Substitutions in a nanobody against an arsenate reductase

The surface covered by this binder is a mixed one: the small and greasy side chains of a helix, a neighbouring patch of strand, and an acidic loop beside them. It belongs to an arsenate reductase from Alphaproteobacteria, and the sequence used may be only one domain of the protein. The binder is a nanobody, a single antibody domain that reaches its target through three loops, CDR1, CDR2 and CDR3. Each effect on binding described here is a computed judgement, based on how a structure prediction model rated the interface; the structures are predicted too, and nothing has been measured.

Target, arsenate reductase: MITLYGIKTCETCRKATRALEEAGREVTVVDLRKDPPTTAFLEALIAAAPDKALNRSSATWRKLPDEEKARAETDLAGLLRDNPTLIKRPVIMDEDGGLYVGWNAETKFALGP
Binder, starting nanobody: QVQLVESGGGSVQAGGSLRLSCAASGKLSNFLWVGWFRQAPGKEREGVAALNRFNDRGYYADSVKGRFTVSLDNAKNTVYLQMNSLKPEDTALYYCAAAKSGSWSSIPRGEVDYWGQGTQVTVSA

This is the structural model for those sequences.
């Protein structure tokens, strides 16, 4: 069972889910707005993917006041908790607990669609 | 920068129980994986049990499933391995380990960032 963490409006998350299912994998989707991430979840994400966890390309990021953007350096877990749309999506955990961030060539190679 | 110190090893008869502890000097919240490996004489080091801090699930070698439980006490920054129904085959040096990344199947191959010194567990027939 693969767990995919995303947001309902995330098209990349839907594409990744479809690709994995078409490859014969069982996928469970967790909506980060409905099931808000814990601080522990976010700290583990940041530890595993320190350069990838924050989505600086999002409209949410571009609209943030400078004071909030500065939290990326001082309280990244808190910033992501307050703004789930800033979390780089999808976050995918495979059956062996491997953690992958983003639907990119590295993730596709690891997960095999 | 993280030191892992194991305790709780010893000798027991088959069918007995032991609980291993691993105290960490640095925040275990900085790791995706915390857990336990073992090495018996003449064998390669193998994963025994590890906790994935992202999904809060324990992962276990088939040989220990149902008998061993890994757990974490965040307040004490300590990882435990509860070992029940011990068998002579469980005799080994047990190491605490922490890793920032990897999957359960890949961790034994060098993705462990920090190792403890090991604690001996000996199970007599």
């Amino acid at each position: 069972m693969i767990t995919l963490y995303g947001i309902k409006t995330c098209e990349t998350c839907r594409k990744a889910t479809r690709a994995l299912e078409e490859a014969g994998r069982e996928v469970t989707v967790v909506d980060l707005r409905k099931d808000p991430p814990t601080t522990a979840f976010l700290e583990a994400l940041i530890a595993a993917a320190p350069d990838k966890a924050l989505n600086r390309s999002s409209a949410t990021w571009r609209k943030l006041p400078d004071e909030e953007k500065a939290r990326a350096e001082t309280d990244l877990a808190g910033l992501l908790r307050d703004n789930p749309t800033l979390i780089k999506r999808p976050v995918i955990m495979d059956e062996d607990g491997g953690l992958y961030v983003g639907w990119n060539a590295e993730t596709k190679f690891a997960l095999g669609p | 920068q993280v030191q892992l110190v194991e305790s709780g090893g010893g000798s027991v008869q088959a069918g007995g129980s032991l609980r291993l502890s691993c105290a960490a000097s640095g925040k275990l919240s900085n790791f995706l994986w915390v857990g336990w490996f073992r090495q018996a004489p003449g064998k390669e080091r193998e994963g025994v049990a590890a906790l994935n801090r992202f999904n809060d699930r324990g992962y276990y070698a088939d040989s220990v499933k149902g008998r061993f439980t890994v757990s974490l006490d965040n307040a004490k920054n300590t990882v435990y391995l509860q070992m029940n129904s011990l068998k002579p085959e469980d005799t080994a040096l047990y190491y605490c380990a922490a890793a920032k990344s990897g999957s359960w199947s890949s961790i034994p191959r060098g993705e462990v960032d920090y190792w403890g010194q090991g604690t001996q567990v000996t199970v007599s027939a």

Residues are numbered sequentially along each chain, not by an antibody scheme. In the starting model, CDR2 supplies the greasy centre. Binder Phe54 sits among target Tyr5, Phe41, Ala44, Leu45, Val91, Met93 and Leu99, while binder Asn52 and Asn55 both lie against Met93, and the Asn52 side chain also hydrogen-bonds to the backbone of Gly97. Binder Tyr59 rests on target Asp96 and Gly97. From CDR1, Trp33 covers Gly97 and Leu32 touches Leu99. From CDR3, Ser103, Trp104 and Ser105 gather around Asp96. Each trial below alters the working design, meaning the best design so far.

Trial 1. There is reason to expect that W104A makes binding to the target much weaker. Binder Trp104, in CDR3, lies against target Asp96 and pairs with it backbone to backbone. With alanine there, the model no longer places the residue confidently. Alanine still has a backbone to offer, so the loss probably reflects the missing bulk of the large aromatic side chain. The working design keeps Trp104.

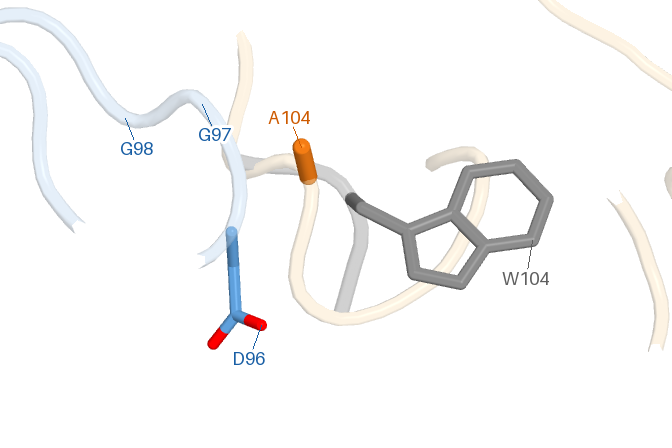
Close-up of W104A, with the old side chain in gray, the new one in orange and target residues Asp96, Gly97 and Gly98 in blue. Dashes in these pictures mark polar contacts in a single prediction; the discussion ignores those that don't recur across predictions.

Trial 2. K100R probably makes no real difference to binding. Binder Lys100, in CDR3, only grazes target Ala47 and Ala48, and arginine grazes the same two residues. Both side chains are long and positively charged, which likely explains why the exchange is so quiet. The working design stays as it was, with Lys100.

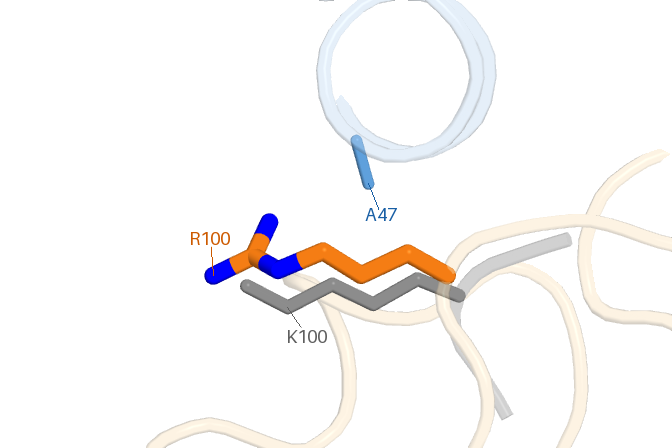
Close-up of K100R beside target residue Ala47.

Trial 3. Engineered together into the working design, the N55D and K100G mutations loosen predicted binding to the target. Asn55, in CDR2, starts out against target Met93, and Lys100 makes its light contact with the two alanines; neither replacement is placed with confidence. Aspartate brings a negative charge up to a greasy methionine, a plausible cost, but glycine also strips away a whole side chain, and the pair cannot be separated. Neither substitution is carried forward.

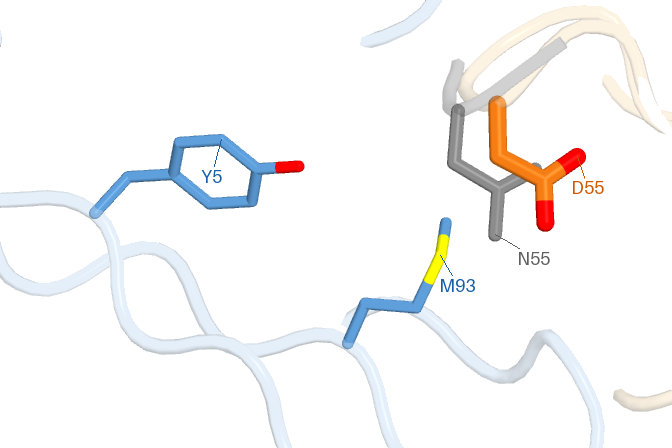
Close-up of N55D, with target residues Tyr5 and Met93.

Trial 4. If we introduce Y59L and S103D together, what the model leads us to expect is much looser binding. Tyr59, in CDR2, packs on target Asp96 and Gly97, and Ser103, in CDR3, also sits against Asp96. Both contacts become uncertain in the variant. A new aspartate facing target Asp96 sets like charge against like, which may contribute, though the loss of the tyrosine ring could matter as much. Tyr59 and Ser103 both stay in the working design.

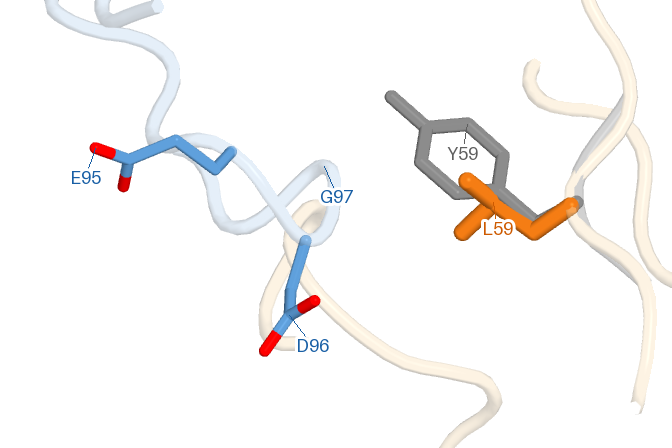
Close-up of Y59L, laid onto the earlier design's pose, with target residues Glu95, Asp96 and Gly97.

Trial 5. Once N52H and S105A are introduced, the interaction between this binder and the target is predicted to weaken greatly. Asn52, in CDR2, packs on target Met93 and hydrogen-bonds through its side chain to the backbone of Gly97; Ser105, in CDR3, hydrogen-bonds to Asp96. The model is sure of neither position afterwards. Alanine cannot make the serine's side-chain hydrogen bond, one likely part of the cost, but the histidine's share is unknown. The working design is again unchanged.

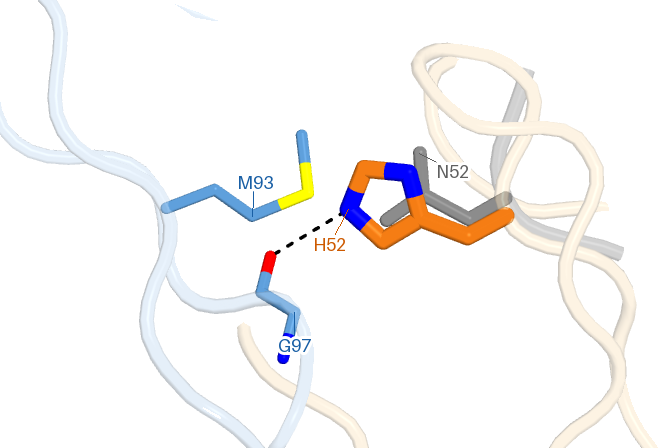
Close-up of N52H, with target residues Met93 and Gly97.

Trial 6. In silico, F54I and S101K together should raise affinity for the target. Isoleucine at 54, in CDR2, still packs on target Tyr5, Phe41, Ala44, Leu45 and Met93, though it gives up Val91 and Leu99. In CDR3, Ser101 had no steady partner, and Lys101 now brushes Ala48. Elsewhere, binder Lys27 gains a salt bridge with target Glu43. That new pairing of opposite charges may account for some of the gain, but the two substitutions came together and neither can claim it. Both enter the working design.

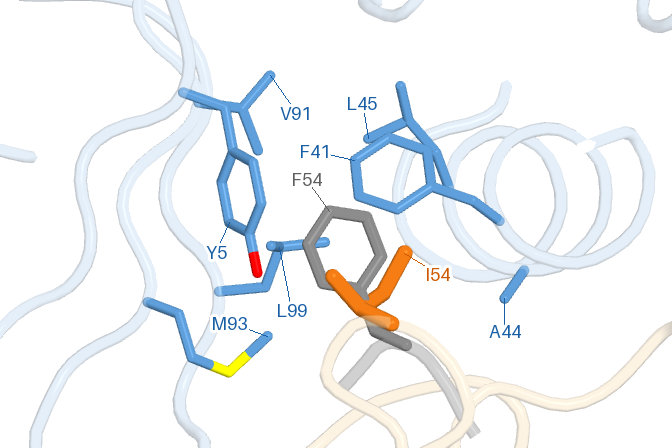
Close-up of F54I, with target residues Tyr5, Phe41, Ala44, Leu45, Val91, Met93 and Leu99.

Trial 7. There is reason to expect that S103T makes binding to the target neither stronger nor weaker, to any real degree. Ser103 hydrogen-bonds to target Asp96 and packs on it. Threonine does both and also reaches Gly98. It keeps the hydroxyl and adds only a methyl group, so near-equivalence is understandable. The working design retains Ser103.

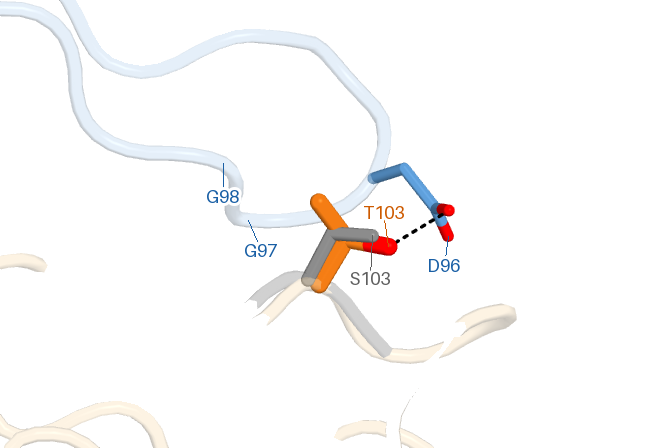
Close-up of S103T, with target residues Asp96, Gly97 and Gly98.

Trial 8. S29Y and W33Y, made together, probably impair binding severely. Both residues are in CDR1: Ser29 hydrogen-bonds to target Glu43 and lies against it, while Trp33 covers Gly97. The model commits to no position for either tyrosine. Tyrosine is much bulkier than serine and smaller than tryptophan, so a poor fit at either site is possible, and the trial cannot say which matters. Ser29 and Trp33 remain.

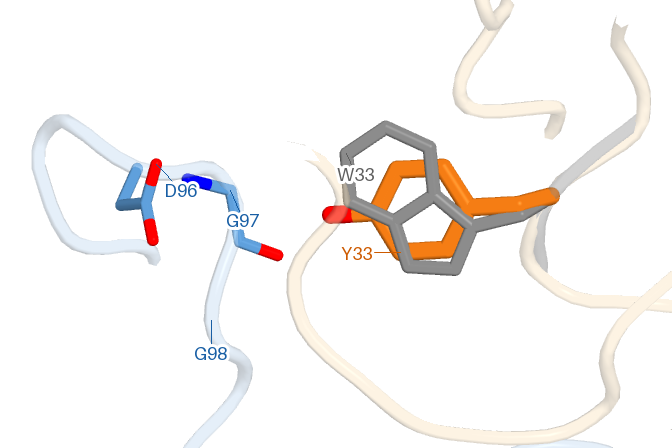
Close-up of W33Y, laid onto the earlier design's pose, with target residues Asp96, Gly97 and Gly98.

Trial 9. Engineered into the working design, the I54W and S105D mutations together loosen predicted binding to the target by a wide margin. Ile54 fills the greasy site around target Phe41 and Met93, and Ser105 hydrogen-bonds to Asp96 through both its backbone and its side chain. Confidence in both contacts disappears. Aspartate at 105 would put a second negative charge near Asp96, a likely source of repulsion, though the much larger tryptophan may also be at fault. Neither is kept.

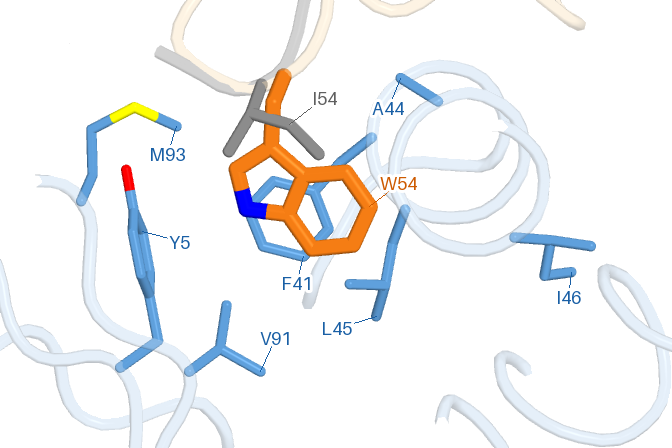
Close-up of I54W, laid onto the earlier design's pose, with target residues Tyr5, Phe41, Ala44, Leu45, Ile46, Val91 and Met93.

Trial 10. If we introduce R53N, what we can expect to see, on the model's reckoning, is tighter binding. Arg53, in CDR2, lightly touches target Ala40, Phe41 and Ala44; asparagine keeps only a slight touch on Ala40, and binder Leu32 loses its packing on Ala48. The contacts shrink rather than grow, so they do not explain the improvement. Asn53 joins the working design all the same.

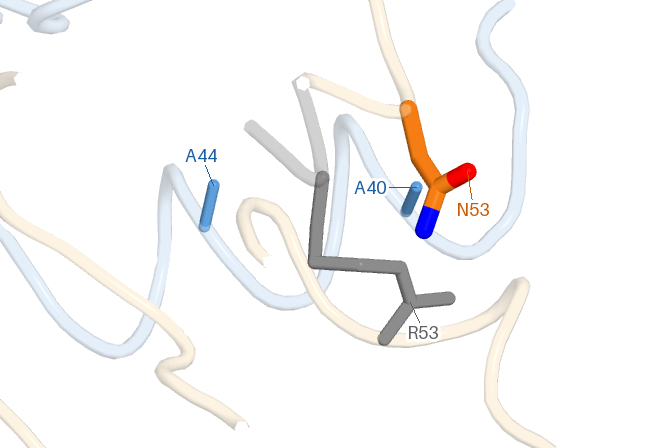
Close-up of R53N, with target residues Ala40 and Ala44.

Trial 11. Once L32Y and S103Y are introduced, the interaction between this binder and the target weakens greatly, by prediction. Leu32, in CDR1, lightly touches target Ala44, Met93 and Gly97, and Ser103 bonds to and packs on Asp96. Neither tyrosine finds a dependable position. Two bulky rings replace two smaller side chains, and crowding is a reasonable suspicion, though it cannot be assigned to one site. The working design keeps Leu32 and Ser103.

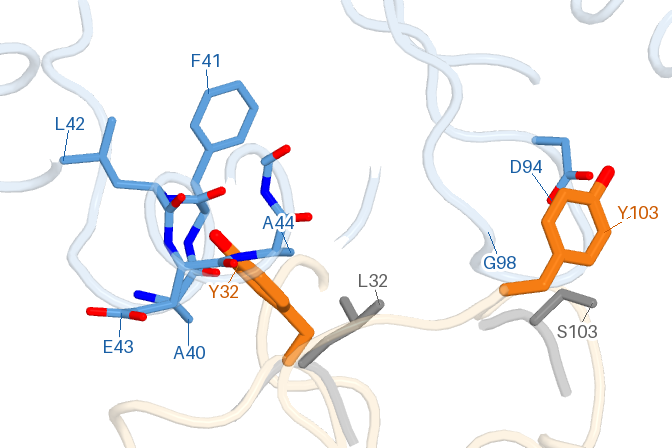
Close-up of L32Y and S103Y, laid onto the earlier design's pose, with target residues Ala40, Phe41, Leu42, Glu43, Ala44, Leu45, Asp94 and Gly98.

Trial 12. In silico, L32P should raise affinity for the target. The leucine's loose touches give way to firmer packing of proline on target Glu43 and Ala44. There are losses elsewhere: the Asn52 hydrogen bond to the Gly97 backbone, the packing of Ile54 on Leu99, and the Ser103 hydrogen bond to Asp96. The compact proline's better packing against the helix may outweigh them, but the contacts alone do not settle it. Pro32 is carried forward.

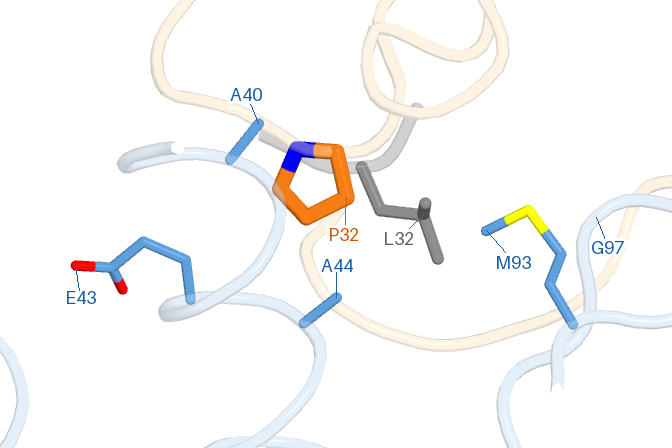
Close-up of L32P, with target residues Ala40, Glu43, Ala44, Met93 and Gly97.

Trial 13. There is reason to expect that N55S makes binding to the target much weaker. This time position 55 changes alone. Asn55 packs on target Met93, and the model cannot place the serine reliably. Serine is polar too but shorter, so lost reach toward the methionine is a likely cause. Asn55 stays.

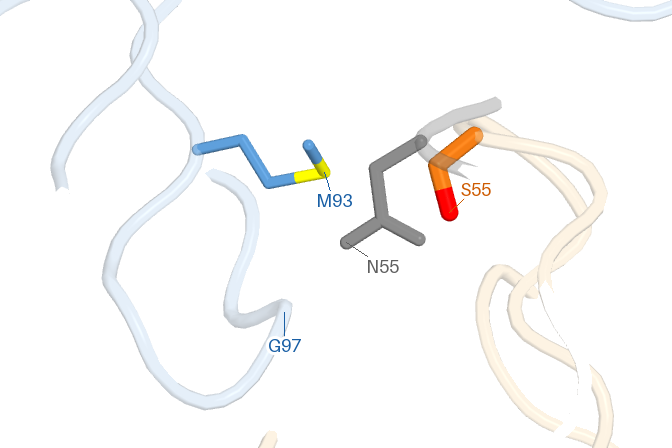
Close-up of N55S, with target residues Met93 and Gly97.

Trial 14. I54F and N55G, introduced together, probably impair binding badly. Ile54 now packs on target Ala40, Phe41 and Met93, next to Asn55 on Met93, and both contacts lose their definition. Phenylalanine is the residue the starting design had at 54, so it is not inherently excluded there; glycine, with no side chain, cannot replace asparagine's packing and may carry much of the cost. The working design keeps Ile54 and Asn55.

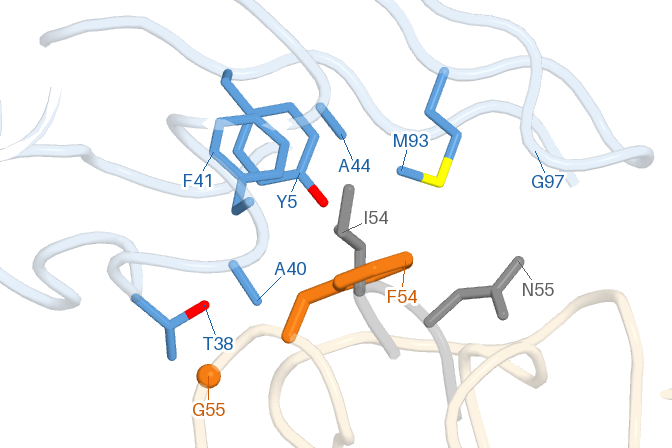
Close-up of I54F and N55G, with target residues Tyr5, Thr38, Ala40, Phe41, Ala44, Met93 and Gly97.

Trial 15. Engineered together into the working design, the N55L and S103T mutations loosen predicted binding to the target severely. Asn55 leaves its packing on Met93, Ser103 its packing on Asp96, and neither replacement is confidently located. Threonine at 103 was close to neutral in an earlier version of the design, which casts suspicion on the leucine, but this trial by itself cannot divide the blame. Both substitutions are set aside.

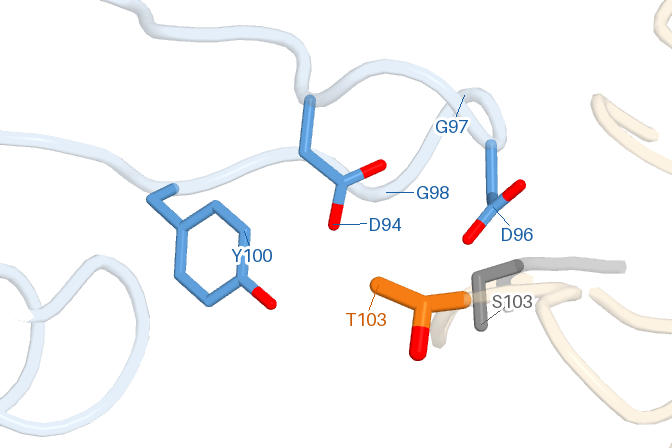
Close-up of S103T, with target residues Asp94, Asp96, Gly97, Gly98 and Tyr100.

Trial 16. If we introduce N55L alone, what we will see, according to the model, is much looser binding. Again the contact with target Met93 is no longer confidently predicted. Leucine is about the size of asparagine but lacks its polar amide, so greasy bulk alone does not seem to be enough here. The leucine is therefore sufficient to account for a large loss without any change at 103. Asn55 remains.

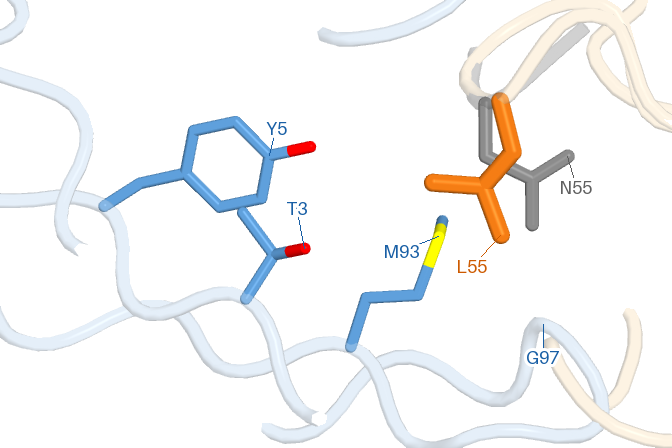
Close-up of N55L, laid onto the earlier design's pose, with target residues Thr3, Tyr5, Met93 and Gly97.

The best design overall is the one that emerged from trial 12, carrying L32P, R53N, F54I and S101K. It is predicted to bind far better than the starting nanobody, with a confident interface.

Final design: QVQLVESGGGSVQAGGSLRLSCAASGKLSNFPWVGWFRQAPGKEREGVAALNNINDRGYYADSVKGRFTVSLDNAKNTVYLQMNSLKPEDTALYYCAAAKKGSWSSIPRGEVDYWGQGTQVTVSA

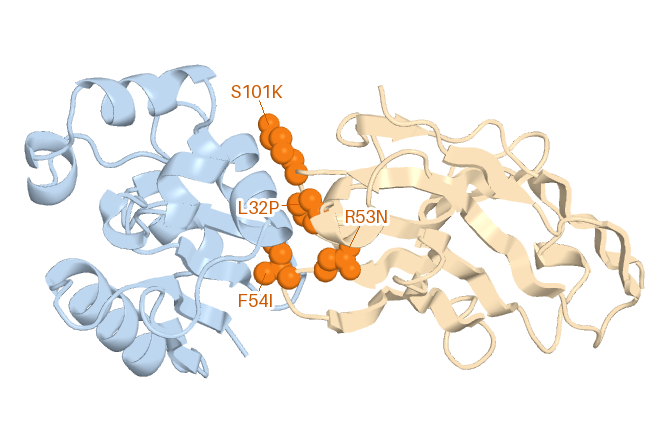
The whole final complex, with the target in pale blue, the binder in pale orange, and the side chains that differ from the start shown as orange spheres.

What the predictions favor on this target is a compact, greasy CDR2 tip, flanked by precise polar and aromatic contacts. Position 54 wants a hydrophobic side chain for the pocket around Phe41 and Met93; isoleucine serves well, and tryptophan is doubtful. Position 55 is the most clearly defined: asparagine is favored against Met93, and serine or leucine alone is costly. Beside the helix, position 32 suits proline, packed on Glu43 and Ala44. Position 53 does better with asparagine than arginine, for reasons the contacts leave open.

Around Asp96, Trp104 should keep its large aromatic side chain. A small hydroxyl residue suits position 103, where serine and threonine look nearly interchangeable. Tyr59 and Trp33 are best left alone, although their replacements were tried only in company. The same doubt covers adding acids near Asp96, at 103 or 105, but charge repulsion makes that a sensible thing to avoid. Glu43 invites positive charge, and in the final model binder Lys100 forms a salt bridge with it, while Lys101 packs on Ala47.